The target is At5g45920, a GDSL esterase/lipase from flowering plants. Its site is a patch of helices and neighbouring loops, where hydrophobic side chains lie among histidines and charged residues.

Target sequence: MMRRKIFLFGDSITEESFSDGGWGASLADLLRRKADMVLRGYSGYNTRWALKVVERVFPVAEEDGGDSPAAVTVFFGANDACLPERCSGFQHVPLHEYKQNLRSIVSFLKNRWPQTAIILITPPPIDEEARLRYPYIENTTGLPERTNEVAGLYAKACIAVAEECQISVTDLWSKMQQIPNWQTECLWDGLHLSRVGNKVVFEEVAKKLKEEGIGAEDLAVDLPLIEDVDPKDPLKSFDEF

Starting minibinder: MTKAEQGLEALDLMEEYGLEEFNGADDALLIASSEAKSAEEFVESLADFFEENDGPEPYKEFIEDLREALAR

All structures and outcomes here are computed, and none has been checked by experiment. Each round edits the parent, the best design so far. The binder has 72 residues, and every residue named with a higher number belongs to the target.

Round 1 is p.Asp26Tyr. In the binder's helix 2, Asp26 rests against target Leu95 and His96, hydrogen-bonding to the backbone of both and to the histidine side chain. The variant is expected to be a much weaker binder. It cannot be placed reliably on the target, perhaps because a bulky ring cannot reproduce the carboxylate's bonds.

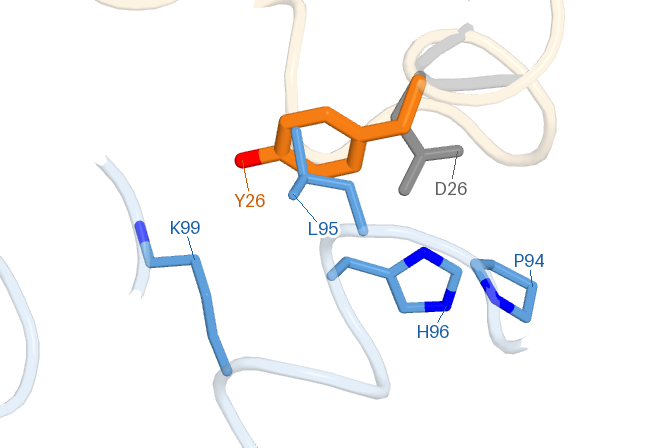
The p.Asp26Tyr variant overlaid on the parent's pose, with the old side chain gray, the new one orange, and target Pro94, Leu95, His96 and Lys99 blue. In every panel, a dashed line is a polar contact in that particular model; some don't hold up in repeat predictions, and the text doesn't count them.

Round 2 replaces the same hydrogen-bonding aspartate through p.Asp26Leu. The calculation strongly disfavors it, and again no dependable pose emerges. Leucine is close to aspartate in shape, which suggests that polarity matters here.

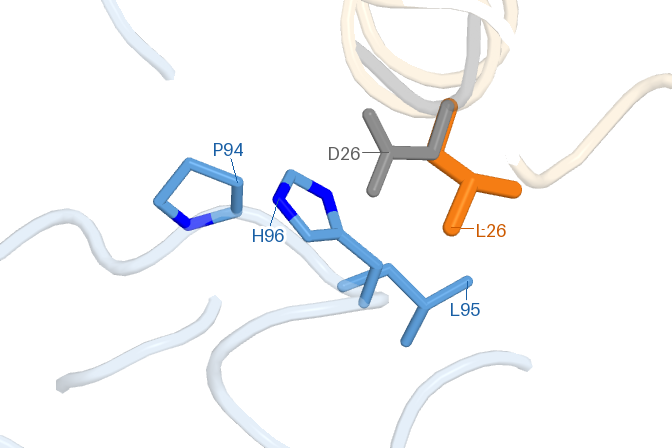
The p.Asp26Leu variant overlaid on the parent's pose, beside target Pro94, Leu95 and His96.

Round 3 stays in helix 2 with p.Asp27Glu/p.Leu29Arg/p.Ser33Val. Asp27 hydrogen-bonds to target His92, Leu29 lies against Leu153, and Ser33 grazes Glu149. This combination is far inferior by the score. Its placement is uncertain; a charge beside Leu153 could be costly, but the edits cannot be separated.

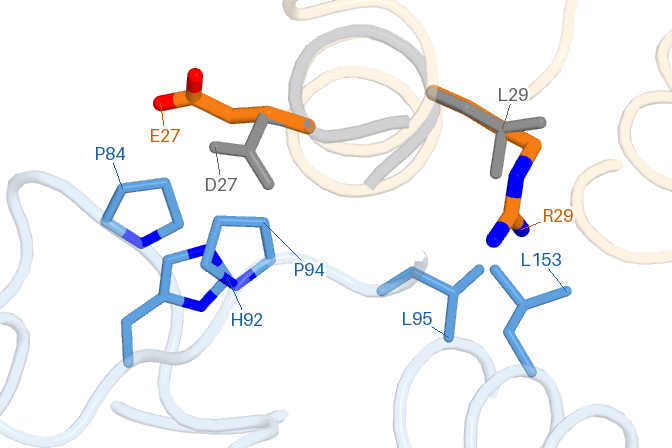
The p.Asp27Glu/p.Leu29Arg edits overlaid on the parent's pose, near target His92 and Leu153.

Round 4 tries p.Ala4Phe in helix 1, where alanine only just reaches target Glu149 and Trp173. The edit is predicted to stabilize the complex greatly and is carried forward. The ring meets Gly152, Leu153, Lys156 and Trp173, probably filling the space over the glycine. Elsewhere in the binder, Glu21 gains contact with His96, Leu29 leaves Leu153, and Ser34 switches its hydrogen bond from Thr147 to Arg86.

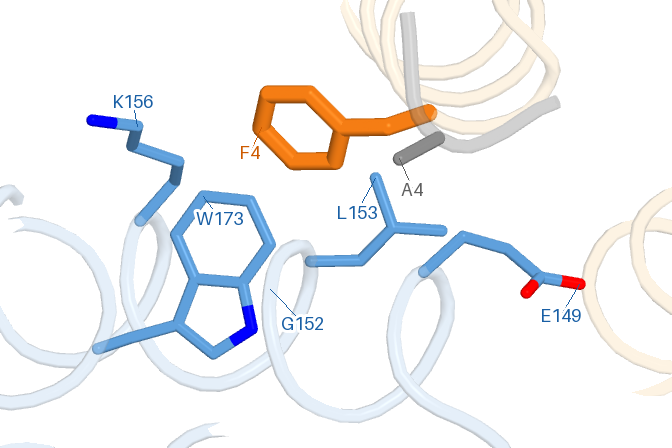
The p.Ala4Phe edit among target Glu149, Gly152, Leu153, Lys156 and Trp173.

In round 5, p.Leu11Tyr/p.Ser34Val alters a helix 1 leucine touching target Leu95 and Leu153, and the serine bonded to Arg86. The calculation favors the pair, giving a new parent. Tyr11 keeps only Leu95, Val34 settles against Leu83 and Thr147, and binder Glu35 loses its salt bridge to Arg86. The valine's nonpolar contact may outweigh the losses, though neither edit is tested alone.

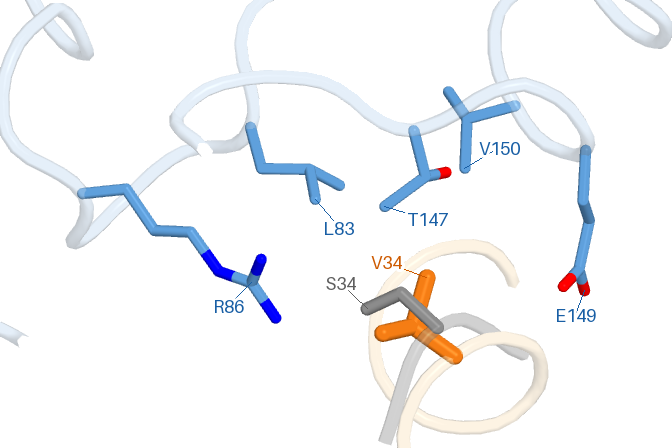
The p.Ser34Val edit near target Leu83, Arg86 and Thr147.

Round 6 is p.Tyr11Val/p.Ser33Leu/p.Val34Thr. Tyr11 touches Leu95, Ser33 has no lasting partner, and Val34 touches Leu83 and Thr147. The result is expected to be a stronger binder and becomes the parent. Val11 reaches both Leu95 and Leu153, Leu33 brushes Glu149 and Leu153, Thr34 retains Leu83, and binder Lys3 comes against Glu149. An aliphatic group spanning the two target leucines is one plausible contribution.

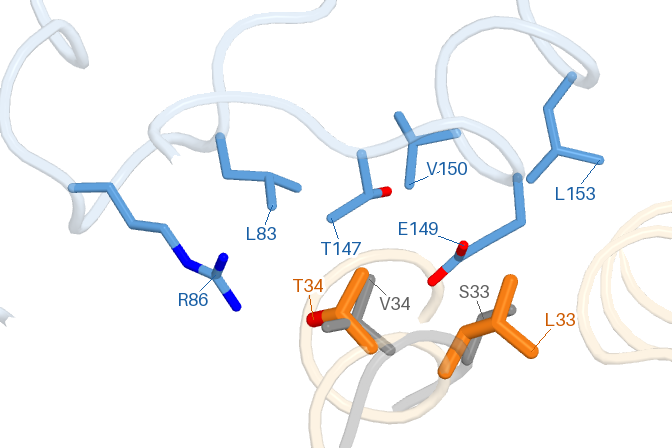
The p.Ser33Leu/p.Val34Thr edits with target Leu83, Thr147, Glu149 and Leu153.

Round 7 brings p.Ile31Glu/p.Glu52Ser/p.Lys60Val. Ile31 in helix 2 sits on target Pro84, while the other two, in helices 3 and 4, make no persistent contact. The set is predicted to destabilize the complex severely. None of the new residues holds on to the target, and the salt bridge to Lys99 passes from binder Glu15 to Asp12. Uncovering the proline is a likely cost, although effects on the binder's fold are also possible.

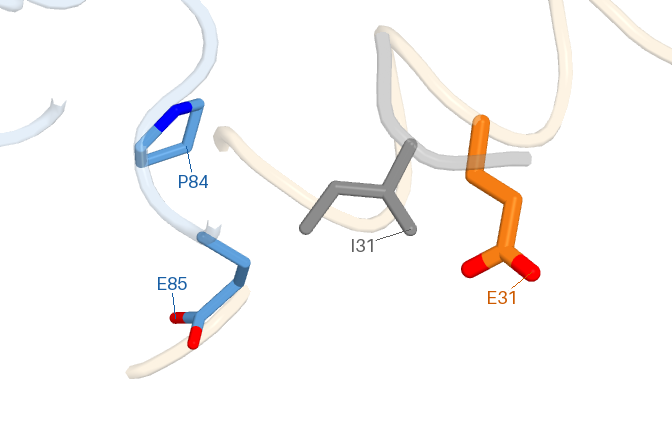
The p.Ile31Glu edit beside target Pro84 and Glu85.

Round 8, p.Asp26Leu/p.Thr34Asn, changes the aspartate bonded to Leu95 and His96 and the threonine against Leu83. By the score it is much inferior. Asn34 hydrogen-bonds to Thr147, while Leu26 still touches Leu95 and His96 but bonds to neither. Together with round 2, this suggests that packing alone is insufficient at position 26.

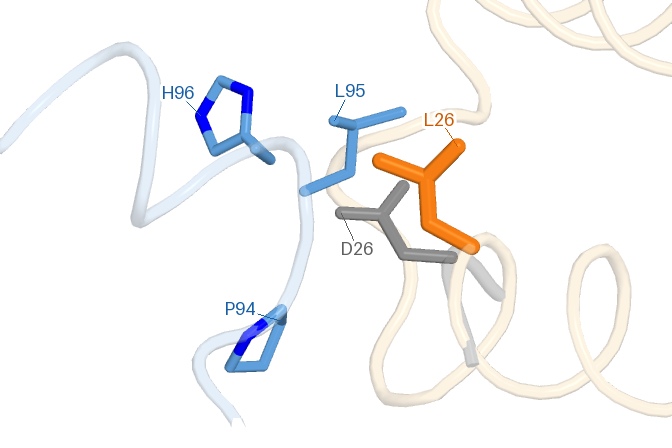
The p.Asp26Leu edit with target Pro94, Leu95 and His96.

Round 9 makes p.Val11His/p.Asp27Ser. Val11 spans Leu95 and Leu153; Asp27 leans on Pro84 and His92 and hydrogen-bonds to the latter. A weaker binder is expected. His11 contacts only Leu95, and Ser27 keeps the hydrogen bond without the packing. Reduced coverage may explain the drop, even though binder Glu35 regains its bridge to Arg86.

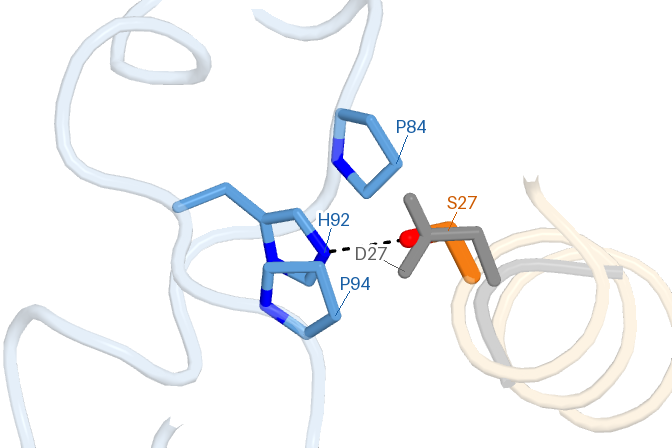
The p.Asp27Ser edit near target Pro84, His92 and Pro94.

Round 10 combines p.Gly7Ala/p.Glu15Phe/p.Asp26Glu. In helix 1, Gly7 skims Leu153 and Glu15 pairs with Lys99, while Asp26 makes its usual bonds. The calculation heavily disfavors the trio. Ala7 still skims Leu153, Glu26 preserves the aspartate's bonds, and Phe15 lies over Leu95, His96 and Lys99. The lost salt bridge, the added methyl at position 7, or the accompanying loss of Asp27's bond to His92 could each contribute.

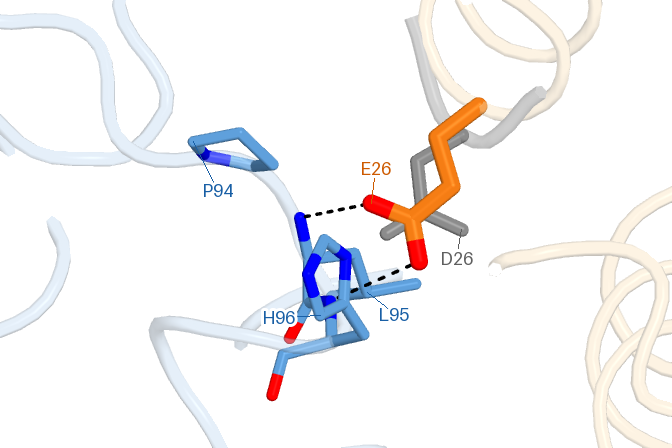
The p.Asp26Glu edit beside target Pro94, Leu95 and His96.

Round 11, p.Gly7Ala/p.Asp26Trp, again replaces the glycine near Leu153 and the aspartate bonded to Leu95 and His96. A large destabilization of the complex is predicted. Ala7 now presses on Leu153, and Trp26 keeps the packing and a bond to His96 but loses the backbone bonds. That loss fits the earlier results at position 26, though alanine may share the blame.

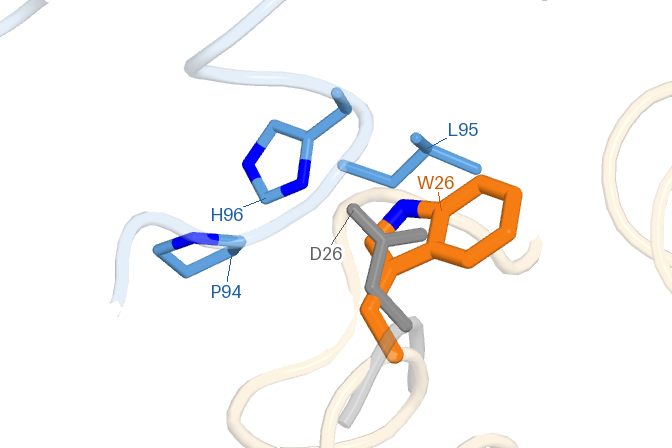
The p.Asp26Trp edit with target Pro94, Leu95 and His96.

Round 12 applies p.Glu21Gln to a binder loop residue resting on target His96. The score is essentially unchanged, and the parent stays. Gln21 makes only glancing contact with the histidine, so neither the charge nor close packing seems essential here.

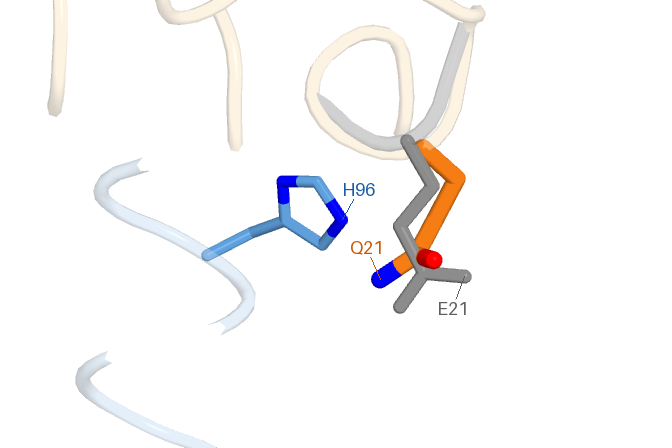
The p.Glu21Gln edit next to target His96.

Round 13 is p.Gly7Leu, at the glycine that lightly touches Leu153. This variant is expected to bind far more weakly. Leu7 contacts Glu149 and Leu153, but binder Lys3 loses its packing with Glu149, Phe4 with Leu153, and Leu8 with Lys156. The larger side chain probably wedges helix 1 away from the target.

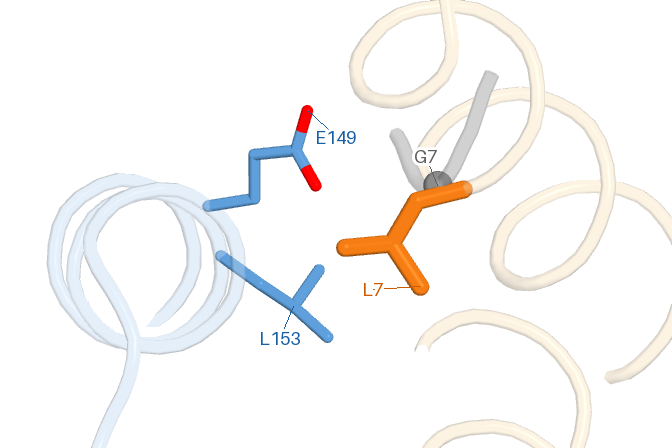
The p.Gly7Leu edit near target Glu149 and Leu153.

Round 14 tests p.Asp26Glu alone, at the aspartate bonded to Leu95 and His96. The calculation has no clear preference, so aspartate remains. Glu26 makes the same bonds, suggesting that either carboxylate can cap the backbone amides at the start of this target helix. It also points toward the other edits, or their combination with this one, as the problem in round 10.

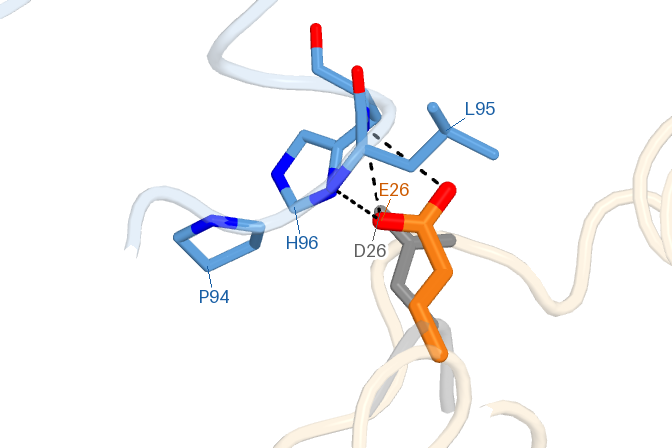
The p.Asp26Glu edit alongside target Pro94, Leu95 and His96.

Round 15 is p.Phe4His/p.Glu20Tyr. Phe4 covers Glu149, Gly152, Leu153, Lys156 and Trp173, and the loop residue Glu20 touches His96. Predicted binding is about the same, and neither edit is kept. His4 retains Glu149, Gly152 and Trp173, while Tyr20 stays on His96. A smaller ring may suffice at position 4, unless the tyrosine is compensating.

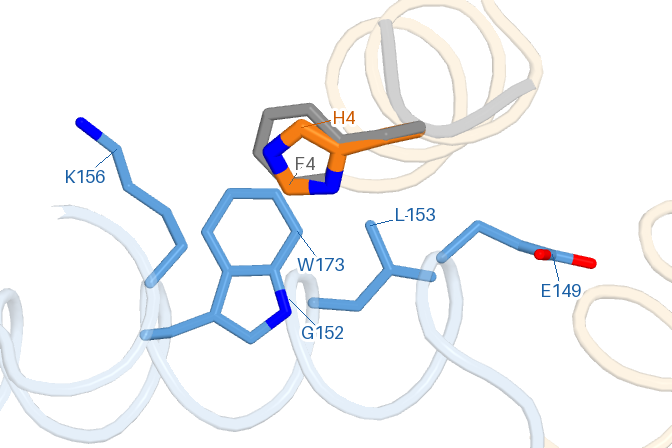
The p.Phe4His edit among target Glu149, Gly152, Leu153, Lys156 and Trp173.

Round 16, p.Glu20Thr, shortens that same loop residue on His96. It is level with the parent by the score and is not adopted. Thr20 scarcely reaches the histidine, and binder Asp27 picks up Pro94, so position 20 appears tolerant.

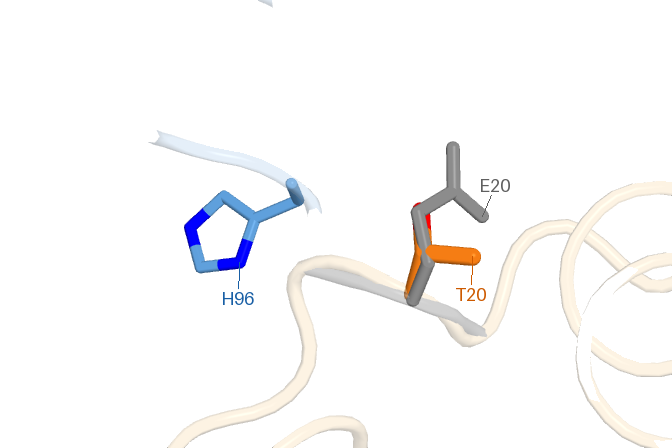
The p.Glu20Thr edit next to target His96.

The best design overall is the one from round 6, which differs from the start by p.Ala4Phe/p.Leu11Val/p.Ser33Leu/p.Ser34Thr. It is expected to be a much stronger binder than the start, and its interface is predicted with confidence.

Final sequence: MTKFEQGLEAVDLMEEYGLEEFNGADDALLIALTEAKSAEEFVESLADFFEENDGPEPYKEFIEDLREALAR

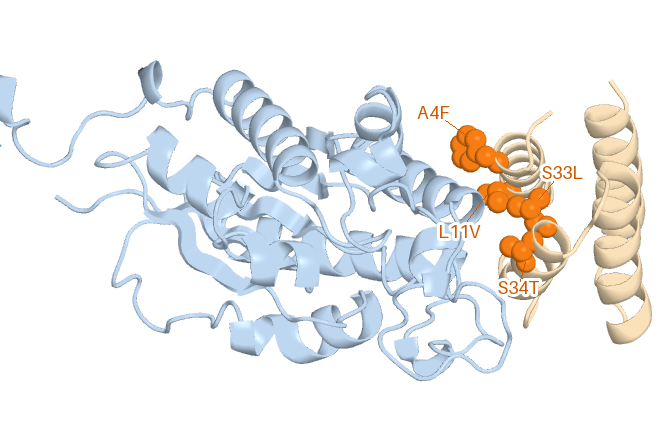
The whole final complex, with the target pale blue, the binder pale orange, and side chains that differ from the start as orange spheres.

Against this target, the predictions favor a binder that engages through two helices. On helix 1, they favor an aromatic ring at position 4 over target Gly152 and Trp173, the one gain traced to a single edit. The best design also has aliphatic Leu8 and Val11 against Leu153, and Glu15 paired with Lys99. Position 7 is best left as glycine: leucine is strongly disfavored, and alanine appears only in disfavored combinations.

On helix 2, they favor a carboxylate at position 26, aspartate or glutamate, bonded to the backbone of target Leu95 and His96. Around it, Asp27 meets His92, Leu30 covers Val150 and Tyr154, Ile31 covers Pro84, and Thr34 touches Leu83, although their separate contributions are untested. Loop positions 20 and 21 accept the substitutions tried. The calculations argue against leucine or aromatic residues at 26 and bulk at 7 and, less certainly, against charges at 29 or 31 and giving up the salt bridge at 15.